Scientist: The target is a bacterial DUF1643 domain-containing protein: MYRDAVISPCSRYRYSLTRKWGDGPQVLFVMLNPSTADATTDDRTIGRCISFADSWGFGSLVVGNLFAFRTPSPAELMSADEPVGPENDHWLEKLGEQASLTVAAWGNAGSYLGRAALVSPRLVRPHFLRLTSAGQPSHPLYVSGDTRPTPWEPQ

The starting nanobody, numbered sequentially along its chain: QVQLVESGGGLVQAGGSLRLSCVVSGSLSGVAREGWYRQAPGKQRELVAAILIQIFDYYVDSVKGRFTISKDNAKKTVYLQMNSLKPEDTADYFCNLLRKPRRSSEVWGQGTQVTVSS

Modelled complex:
Amino acid sequence: MYRDAVISPCSRYRYSLTRKWGDGPQVLFVMLNPSTADATTDDRTIGRCISFADSWGFGSLVVGNLFAFRTPSPAELMSADEPVGPENDHWLEKLGEQASLTVAAWGNAGSYLGRAALVSPRLVRPHFLRLTSAGQPSHPLYVSGDTRPTPWEPQ
Amino acid sequence: QVQLVESGGGLVQAGGSLRLSCVVSGSLSGVAREGWYRQAPGKQRELVAAILIQIFDYYVDSVKGRFTISKDNAKKTVYLQMNSLKPEDTADYFCNLLRKPRRSSEVWGQGTQVTVSS
């Protein structure tokens, strides 16, 4: 399996994470923010995303985030001075152009600082797994493993 | 046990069209991807077109706008319509199924030769 990540020189931001295990197209997952996964290490969330993408026939995934700031802690994310990261919007656009399909999966916290509303209309071929009762795309860990992506109409 | 039989290859002049067919015998349950690969002499096999989970069509950039993948579930047949053919499209074309739950669960046909003359 090919593994890579784009991490800022200061190490505080992860702009992308890539996994490739087969031939075929790449899917982009856009989640809330990076936790502990890096170029060589997966966490439970990345493992779940790989399982979804593989079950749909993709050979590759890439992960972007509404906030590029690396933390497993929601409190740290909300106290960070620049949680988005200076290059994050550029990376989200670049990753969307390269992927065949985009899955939004950032959860209710995606409303923080208006990020979900700002990013959603810029996603390329956006999809979701499930919508929360608040209308946000659910995090992959809260969705049944047999779920298929549904096209999303950005507002 | 699943078997794939390709047909429709042949010799065609540049700018011409061909339609490849892949007849599937056996169960289609658990199929995540139906696809067409090609392999030119001295080159590695390349995924050219695919249908993923029956909702998404994939094409490699070199064939976008010229090739169309489709399927007929009643006939258990996967098609590749190839238009505006170029000499660079000359290759053996192989039908392939990727089955869940394992990536190593691939089924291959024997291939059909396409030759595009200039």
């Amino acid at each position: 399996m090919y593994r890579d990540a784009v991490i800022s020189p200061c190490s505080r931001y992860r702009y992308s994470l890539t996994r490739k295990w087969g031939d075929g197209p790449q899917v982009l997952f856009v989640m809330l923010n990076p936790s502990t996964a890096d170029a060589t290490t997966d966490d439970r969330t990345i493992g779940r995303c790989i399982s979804f993408a593989d079950s749909w026939g993709f050979g590759s995934l890439v992960v972007g985030n509404l906030f590029a700031f690396r933390t497993p802690s929601p409190a740290e994310l909300m106290s960070a001075d620049e949680p988005v990261g200076p290059e994050n919007d550029h990376w989200l656009e670049k990753l969307g152009e390269q992927a065949s399909l985009t899955v939004a999966a950032w959860g209710n916290a995606g409303s923080y600082l208006g990020r979900a509303a700002l990013v959603s209309p810029r996603l390329v071929r956006p999809h979701f797994l499930r919508l929360t009762s608040a209308g946000q795309p659910s995090h992959p860990l809260y969705v049944s493993g047999d779920t298929r992506p549904t096209p999303w109409e950005p507002q | 046990q699943v078997q794939l039989v390709e047909s429709g290859g042949g010799l065609v002049q540049a700018g011409g069209s061909l339609r490849l067919s892949c007849v599937v015998s056996g169960s289609l349950s658990g199929v995540a991807r139906e696809g067409w690969y090609r392999q030119a002499p001295g080159k590695q096999r390349e995924l050219v077109a695919a249908i993923l989970i029956q909702i998404f069509d994939y094409y490699v950039d070199s064939v976008k706008g010229r090739f169309t993948i489709s399927k007929d579930n009643a006939k258990k047949t996967v098609y590749l319509q190839m238009n505006s053919l170029k000499p660079e499209d000359t290759a053996d074309y192989f039908c392939n199924l990727l089955r869940k739950p394992r990536r190593s669960s691939e089924v291959w046909g024997q291939g059909t030769q396409v030759t595009v003359s200039s």

Colleague: All structures here, and all verdicts on whether binding rises, falls or holds, are computed rather than measured.

Scientist: Would ordering A32P+I53L+R102L give me a better binder than I have now?

Colleague: No, a far worse one is predicted. In CDR1, Pro32 only grazes the target, as alanine does. In CDR2, Leu53 still rests against target Trp56 and Arg148 but loses the backbone hydrogen bond to Arg148. In CDR3, Leu102 gains packing and a backbone hydrogen bond with target Asp54. These mixed changes don't explain so large a drop.

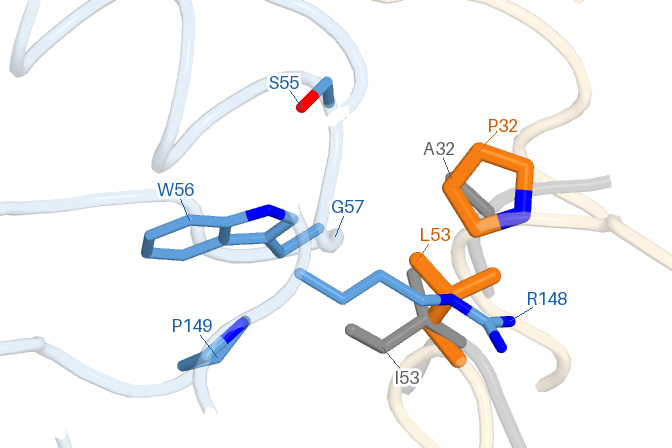
I53L and A32P near target Ser55, Trp56 and Arg148, with old side chains gray, new ones orange and target residues blue. Here and below, any dashes link polar atoms that lie close in one sampled model; the text counts only contacts that most of the models share.

Scientist: What is the expected binding outcome of K100S+R102L+R103Q, all in CDR3?

Colleague: Probably improved binding, making this the incumbent. Lys100 leans on target Ser55, whereas Ser100 hydrogen-bonds to target Asp54. Leu102, replacing an unengaged arginine, packs against target Trp21 and Asp54 and bonds to the latter through its backbone. Gln103 gives up arginine's contact with Asp54, but binder Pro101 now meets target Asp54 and Gly57. The loop seems better seated, though no single substitution can take the credit.

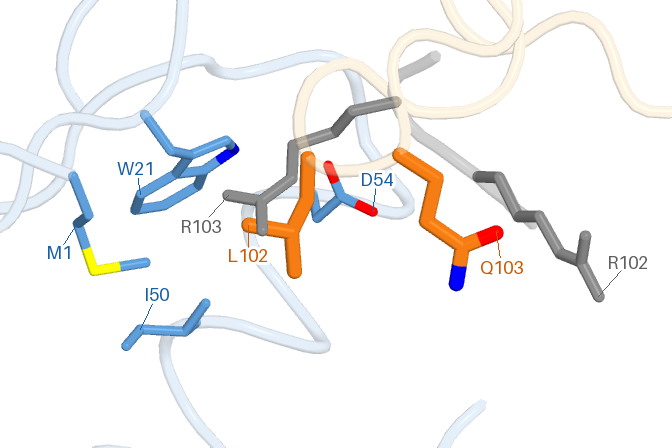
R102L and R103Q near target Trp21 and Asp54, with the old binder laid onto the new pose.

Scientist: R33I+S100D: good idea or bad idea for binding?

Colleague: Bad idea; predicted binding drops sharply, and no reliable pose emerges. In the incumbent, CDR1's Arg33 hydrogen-bonds to the backbone of target Asp23 and Gly57, which isoleucine's side chain cannot do. Asp100 would also put a negative charge beside target Asp54. Either could contribute.

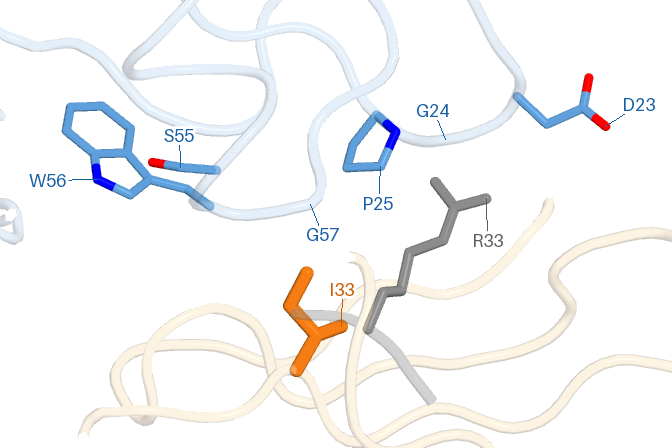
R33I with target Asp23, Trp56 and Gly57.

Scientist: Would L52Y+P101T give me a better binder?

Colleague: No, the prediction is a worse binder. In CDR2, Tyr52 keeps leucine's contacts with target Pro25, Gly57 and Phe58, but Thr101 loses proline's hold on the target and the pose shifts. Binder Arg33 loses its bond to the target's Asp23 backbone, and binder Ser100 trades target Asp54 for the Ser55 backbone. Extra bulk or a looser CDR3 might be responsible.

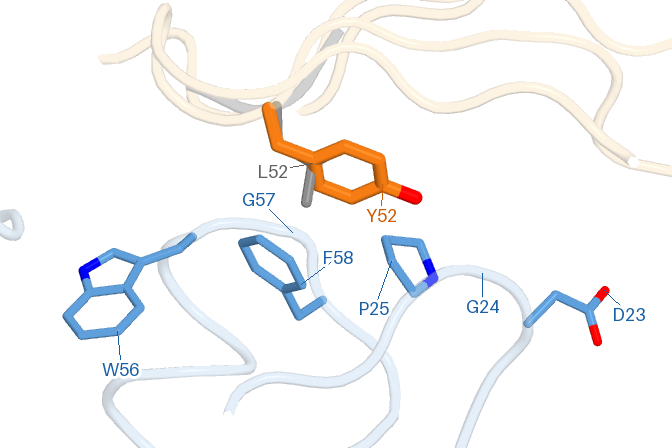
L52Y with target Pro25, Gly57 and Phe58.

Scientist: What should I expect from R33K+I53D+L102K?

Colleague: Probably greatly diminished binding, with no trustworthy pose to inspect. Lysine keeps Arg33's charge but lacks its broad, hydrogen-bonding guanidinium group. The other substitutions put charges where the incumbent has hydrophobic side chains against target Trp56 and Trp21. Their effects can't be separated.

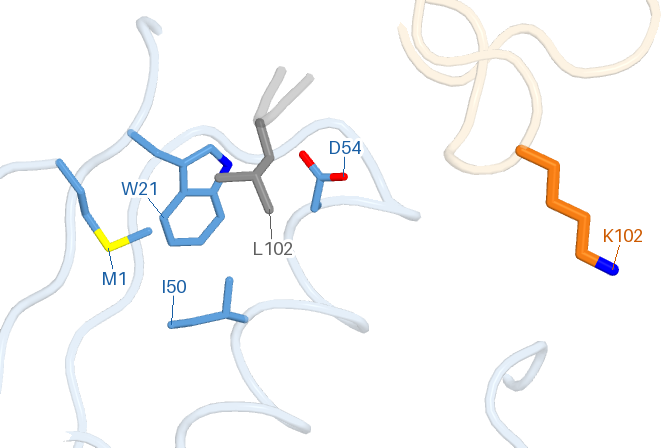
L102K near target Trp21 and Asp54, with the mutant laid onto the earlier design's pose.

Scientist: Is Y58F+S100F a good or bad idea?

Colleague: Bad idea; modelled binding drops. In CDR2, Phe58 lies against target Pro25 just as tyrosine does. Phe100 replaces serine's hydrogen bond with packing on target Asp54 and Ser55, and binder Pro101 comes away from the target. I suspect a large ring suits that polar spot poorly, though the lost tyrosine hydroxyl may matter too.

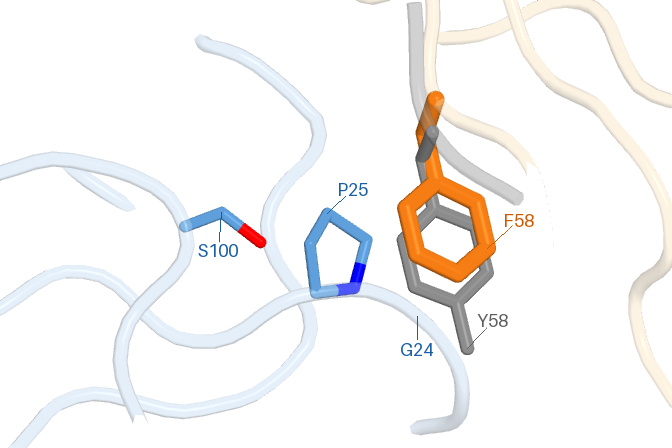
Y58F with target Gly24, Pro25 and Ser100.

Scientist: Would ordering A32T get me a better binder?

Colleague: No, it is predicted to be worse. Alanine skims target residues 54 to 57, while threonine presses on Ser55. Binder Leu102 and Gln103 pick up contacts, but Pro101 loses target Asp54 and Gly57. The branched side chain may disturb how CDR3 sits, at a cost the new contacts don't repay.

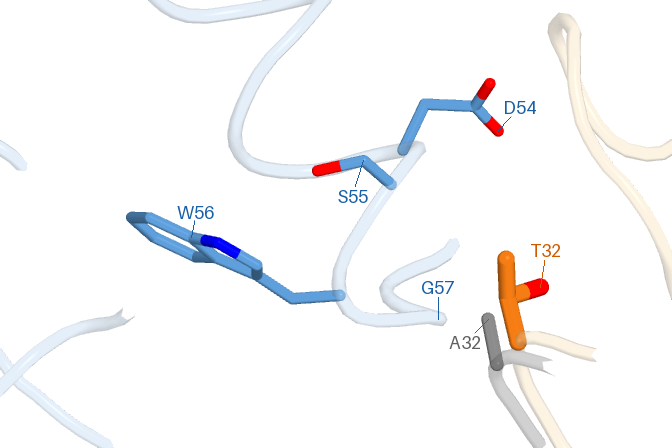
A32T with target Asp54, Ser55, Trp56 and Gly57.

Scientist: What is the expected outcome of I53V+S100D+L102V?

Colleague: Probably diminished binding, with a shifted pose. Val53 makes a backbone hydrogen bond to target Arg148 but loses isoleucine's packing there and on Trp56. Neither Asp100 nor Val102 keeps a lasting contact, so their bonds to target Asp54 go. The valines may be too short, and the aspartate may be repelled.

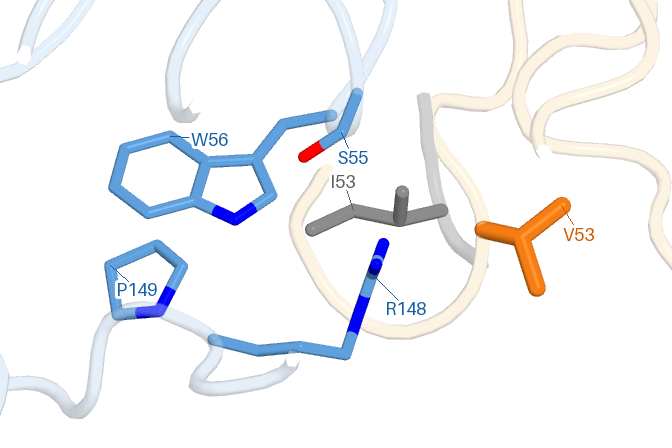
I53V with target Trp56, Arg148 and Pro149.

Scientist: R33Y+I53K+P101A: good idea or bad?

Colleague: Bad idea; computed affinity falls steeply. Tyr33 still touches target Gly57 but lacks arginine's hydrogen bonds. Lys53 abandons target Trp56 and Arg148 to bond with the Ser55 backbone, and Ala101 exchanges proline's packing for a backbone bond to target Asp54. The new bonds apparently can't make up for the losses.

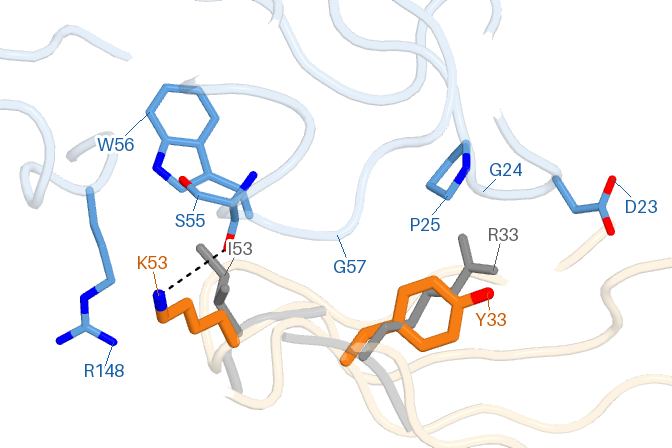
I53K and R33Y with target Asp23, Ser55, Trp56, Gly57 and Arg148.

Scientist: Would I53L+L102K bind better than the incumbent?

Colleague: No, worse, by the prediction. Leu53 preserves the packing against target Trp56 and Arg148. Lys102 loses target Trp21 and the backbone bond to Asp54, which it now only brushes, and binder Pro101 lifts away. That points toward position 102, where a nearby aspartate seems insufficient reason to replace leucine with a positive charge.

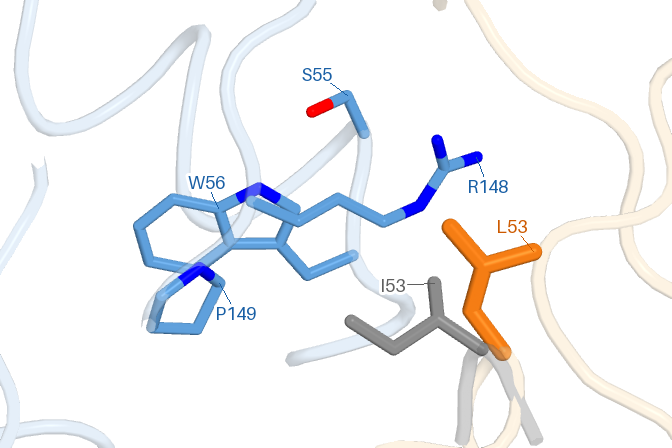
I53L with target Trp56, Arg148 and Pro149.

Scientist: What binding outcome is expected for R33H?

Colleague: Probably much weaker binding. Histidine bonds to the backbone of target Ser55 and Gly57 and packs against Trp56 and Gly57, but no longer reaches Asp23. This mutant isolates position 33, and suggests that arginine's long, charged bridge between target Asp23 and Gly57 matters. That fits the poor predictions for the mutants carrying isoleucine, lysine or tyrosine there.

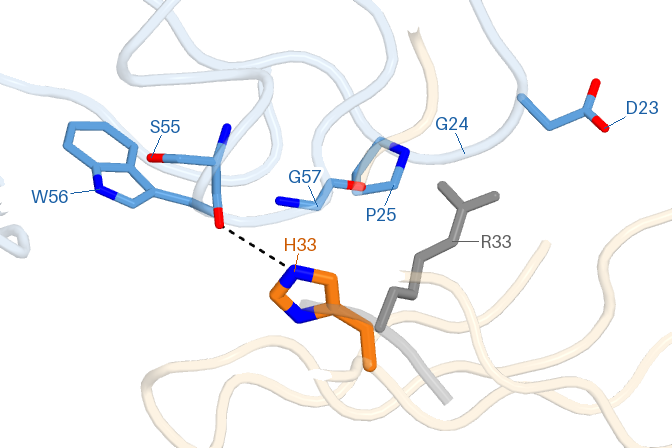
R33H with target Asp23, Ser55, Trp56 and Gly57.

Scientist: How about L52I+S100T+L102V, good idea or bad?

Colleague: Bad idea; predicted binding drops a long way. Ile52 retains target Pro25, Gly57 and Phe58. Thr100, however, loses serine's hydrogen bond to target Asp54, Val102 loses leucine's contacts, and Pro101 detaches too. Each substitution looks conservative, but all add branching next to the backbone, which the CDR3 loop may accommodate poorly.

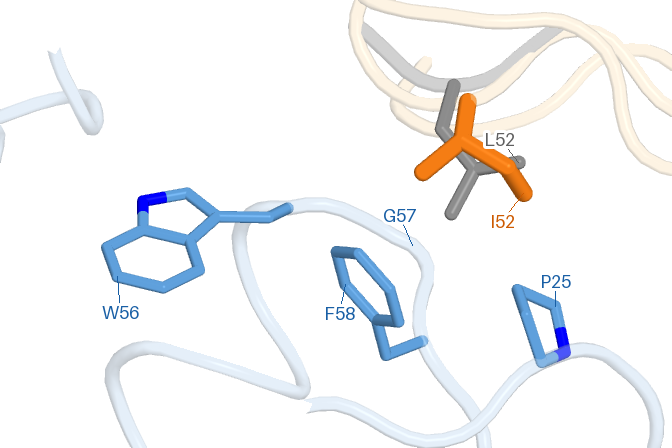
L52I with target Pro25, Gly57 and Phe58.

Scientist: Would ordering I53L+Q54E+D57T give me a better binder?

Colleague: No, a roughly equivalent one is predicted. Leu53 covers target Trp56 and Arg148 as isoleucine does, and the binder's CDR2 positions 54 and 57 have no consistent target contact before or after. Leucine seems tolerable at 53, although opposing effects could be cancelling.

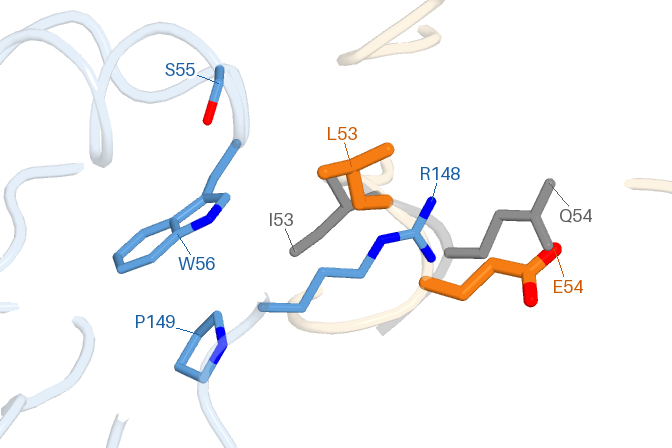
I53L and Q54E with target Trp56, Arg148 and Pro149.

Scientist: What is the expected outcome of I55F?

Colleague: Probably unchanged binding. In CDR2, Ile55 just grazes target Pro149, while phenylalanine packs against it. Aromatic rings often sit well on proline, but this contact appears too peripheral to add much.

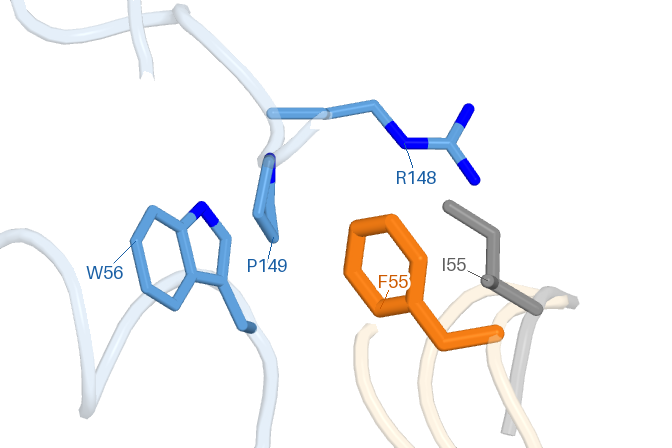
I55F with target Trp56, Arg148 and Pro149.

Scientist: Y58K: good idea or bad idea?

Colleague: Bad idea; modelled affinity falls sharply. Tyrosine lies against target Pro25, whereas lysine leaves it and only skims the target's Ser100. Since phenylalanine preserves the Pro25 contact, a flat ring is probably what that contact needs.

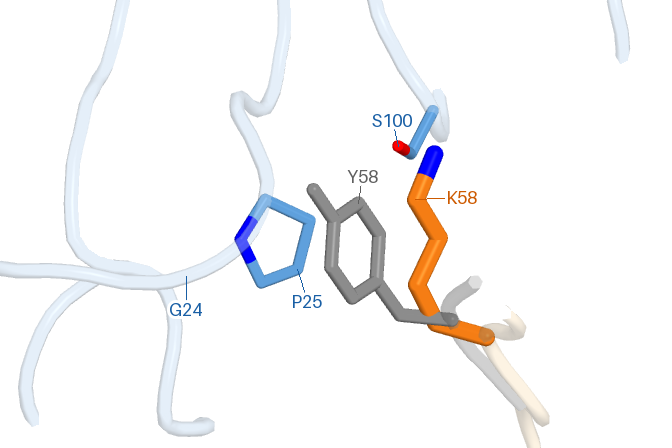
Y58K with target Gly24, Pro25 and Ser100.

Scientist: Would I55V give me a better binder?

Colleague: No, it is expected to be about equivalent. Valine gives up isoleucine's faint touch on target Pro149. With larger and smaller side chains faring alike, binder position 55 seems to contribute little.

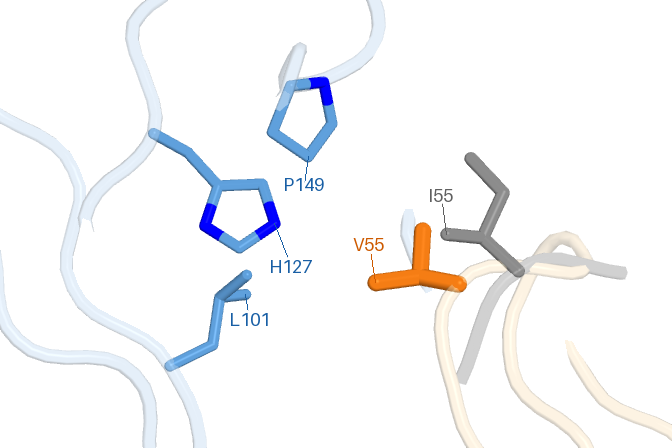
I55V with target Leu101, His127 and Pro149.

Scientist: What do you expect from Q54E alone?

Colleague: Probably improved binding, so it joins the incumbent. Neither glutamine nor glutamate at this CDR2 position holds any target residue, so the contacts don't explain the gain. A longer-range charge effect is conceivable. The earlier mutant pairing it with I53L+D57T shows no gain, so the benefit may depend on context.

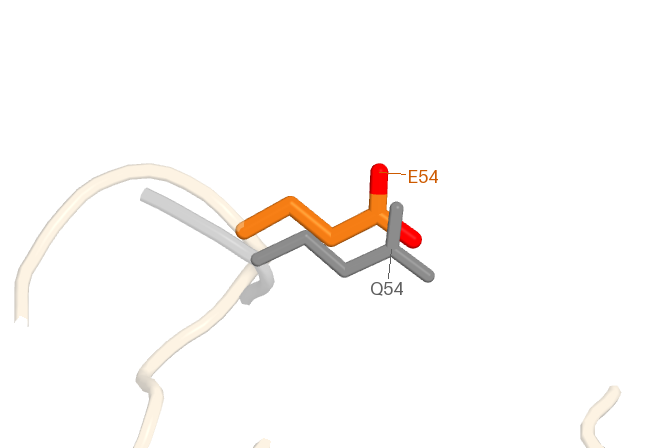
Q54E, with no target residue close enough to be drawn.

Scientist: And A32P+P101R, good idea or bad?

Colleague: Good idea; predicted affinity rises, and both are kept. Ala32 rests on target Trp56 in the incumbent, and Pro32 adds Ser55. Arg101 trades proline's packing on target Asp54 and Gly57 for packing on Trp21, a salt bridge with Asp23 and a backbone hydrogen bond to Asp54. Arginine plausibly suits this acidic, aromatic patch in a way threonine and alanine cannot. Still, neither substitution is tested alone, and A32P also appears in the much poorer first mutant.

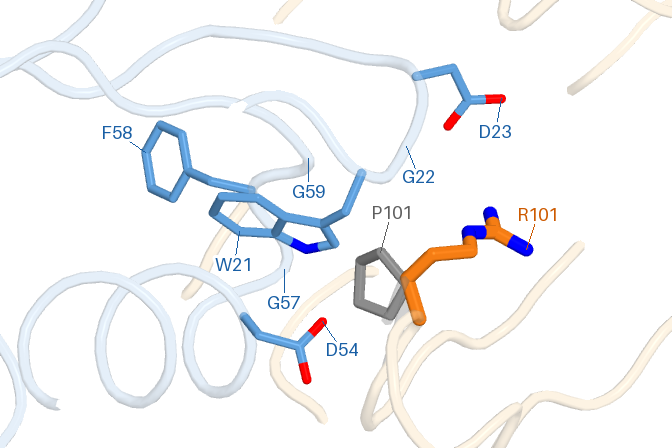
P101R with target Trp21, Asp23, Asp54 and Gly57.

Scientist: Which design is best overall?

Colleague: That one, carrying A32P+Q54E+K100S+P101R+R102L+R103Q. It is predicted to bind far better than the start, with a confidently modelled interface.

Its sequence: QVQLVESGGGLVQAGGSLRLSCVVSGSLSGVPREGWYRQAPGKQRELVAAILIEIFDYYVDSVKGRFTISKDNAKKTVYLQMNSLKPEDTADYFCNLLRSRLQSSEVWGQGTQVTVSS

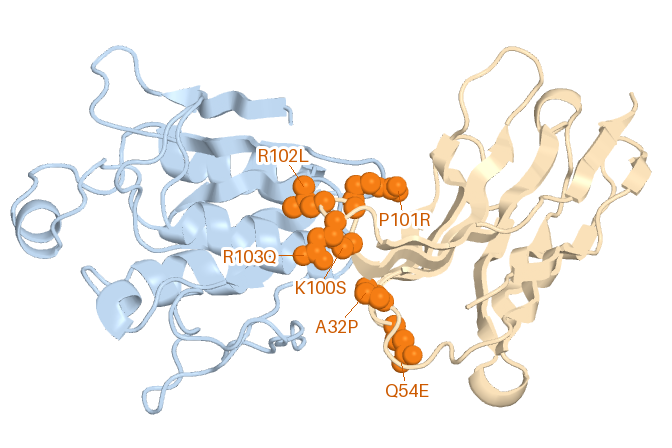
The whole final complex, with the target pale blue, the binder pale orange and side chains that differ from the start as orange spheres.

Scientist: So what does this target want from a binder?

Colleague: The predictions favor surrounding its Asp23 loop and the stretch from Asp54 to Phe58. Binder Arg33 bonds to the backbone of target Asp23 and Gly57, and in the final design it joins Arg101 in forming salt bridges to Asp23. The binder's framework Tyr37 and Leu47 also meet that aspartate.

In CDR3, they favor a small hydrogen-bonding serine at 100 for target Asp54, then arginine at 101 and leucine at 102, which lie against target Trp21 and bond to Asp54 through their backbones.

CDR2 supplies hydrophobic cover: Leu52 on target Pro25, Gly57 and Phe58, isoleucine or perhaps leucine at 53 on target Trp56 and Arg148, and the binder's Phe56 and Tyr58 rings on target Pro25. Binder position 55 is permissive, and glutamate is favored at 54 for unclear reasons.

The clearest things to avoid in the binder are replacing Arg33, lysine at 58 and threonine at 32. On evidence from combined substitutions only, the predictions also disfavor charges at 53, acidic, bulky or branched residues at 100, and valine or lysine at 102.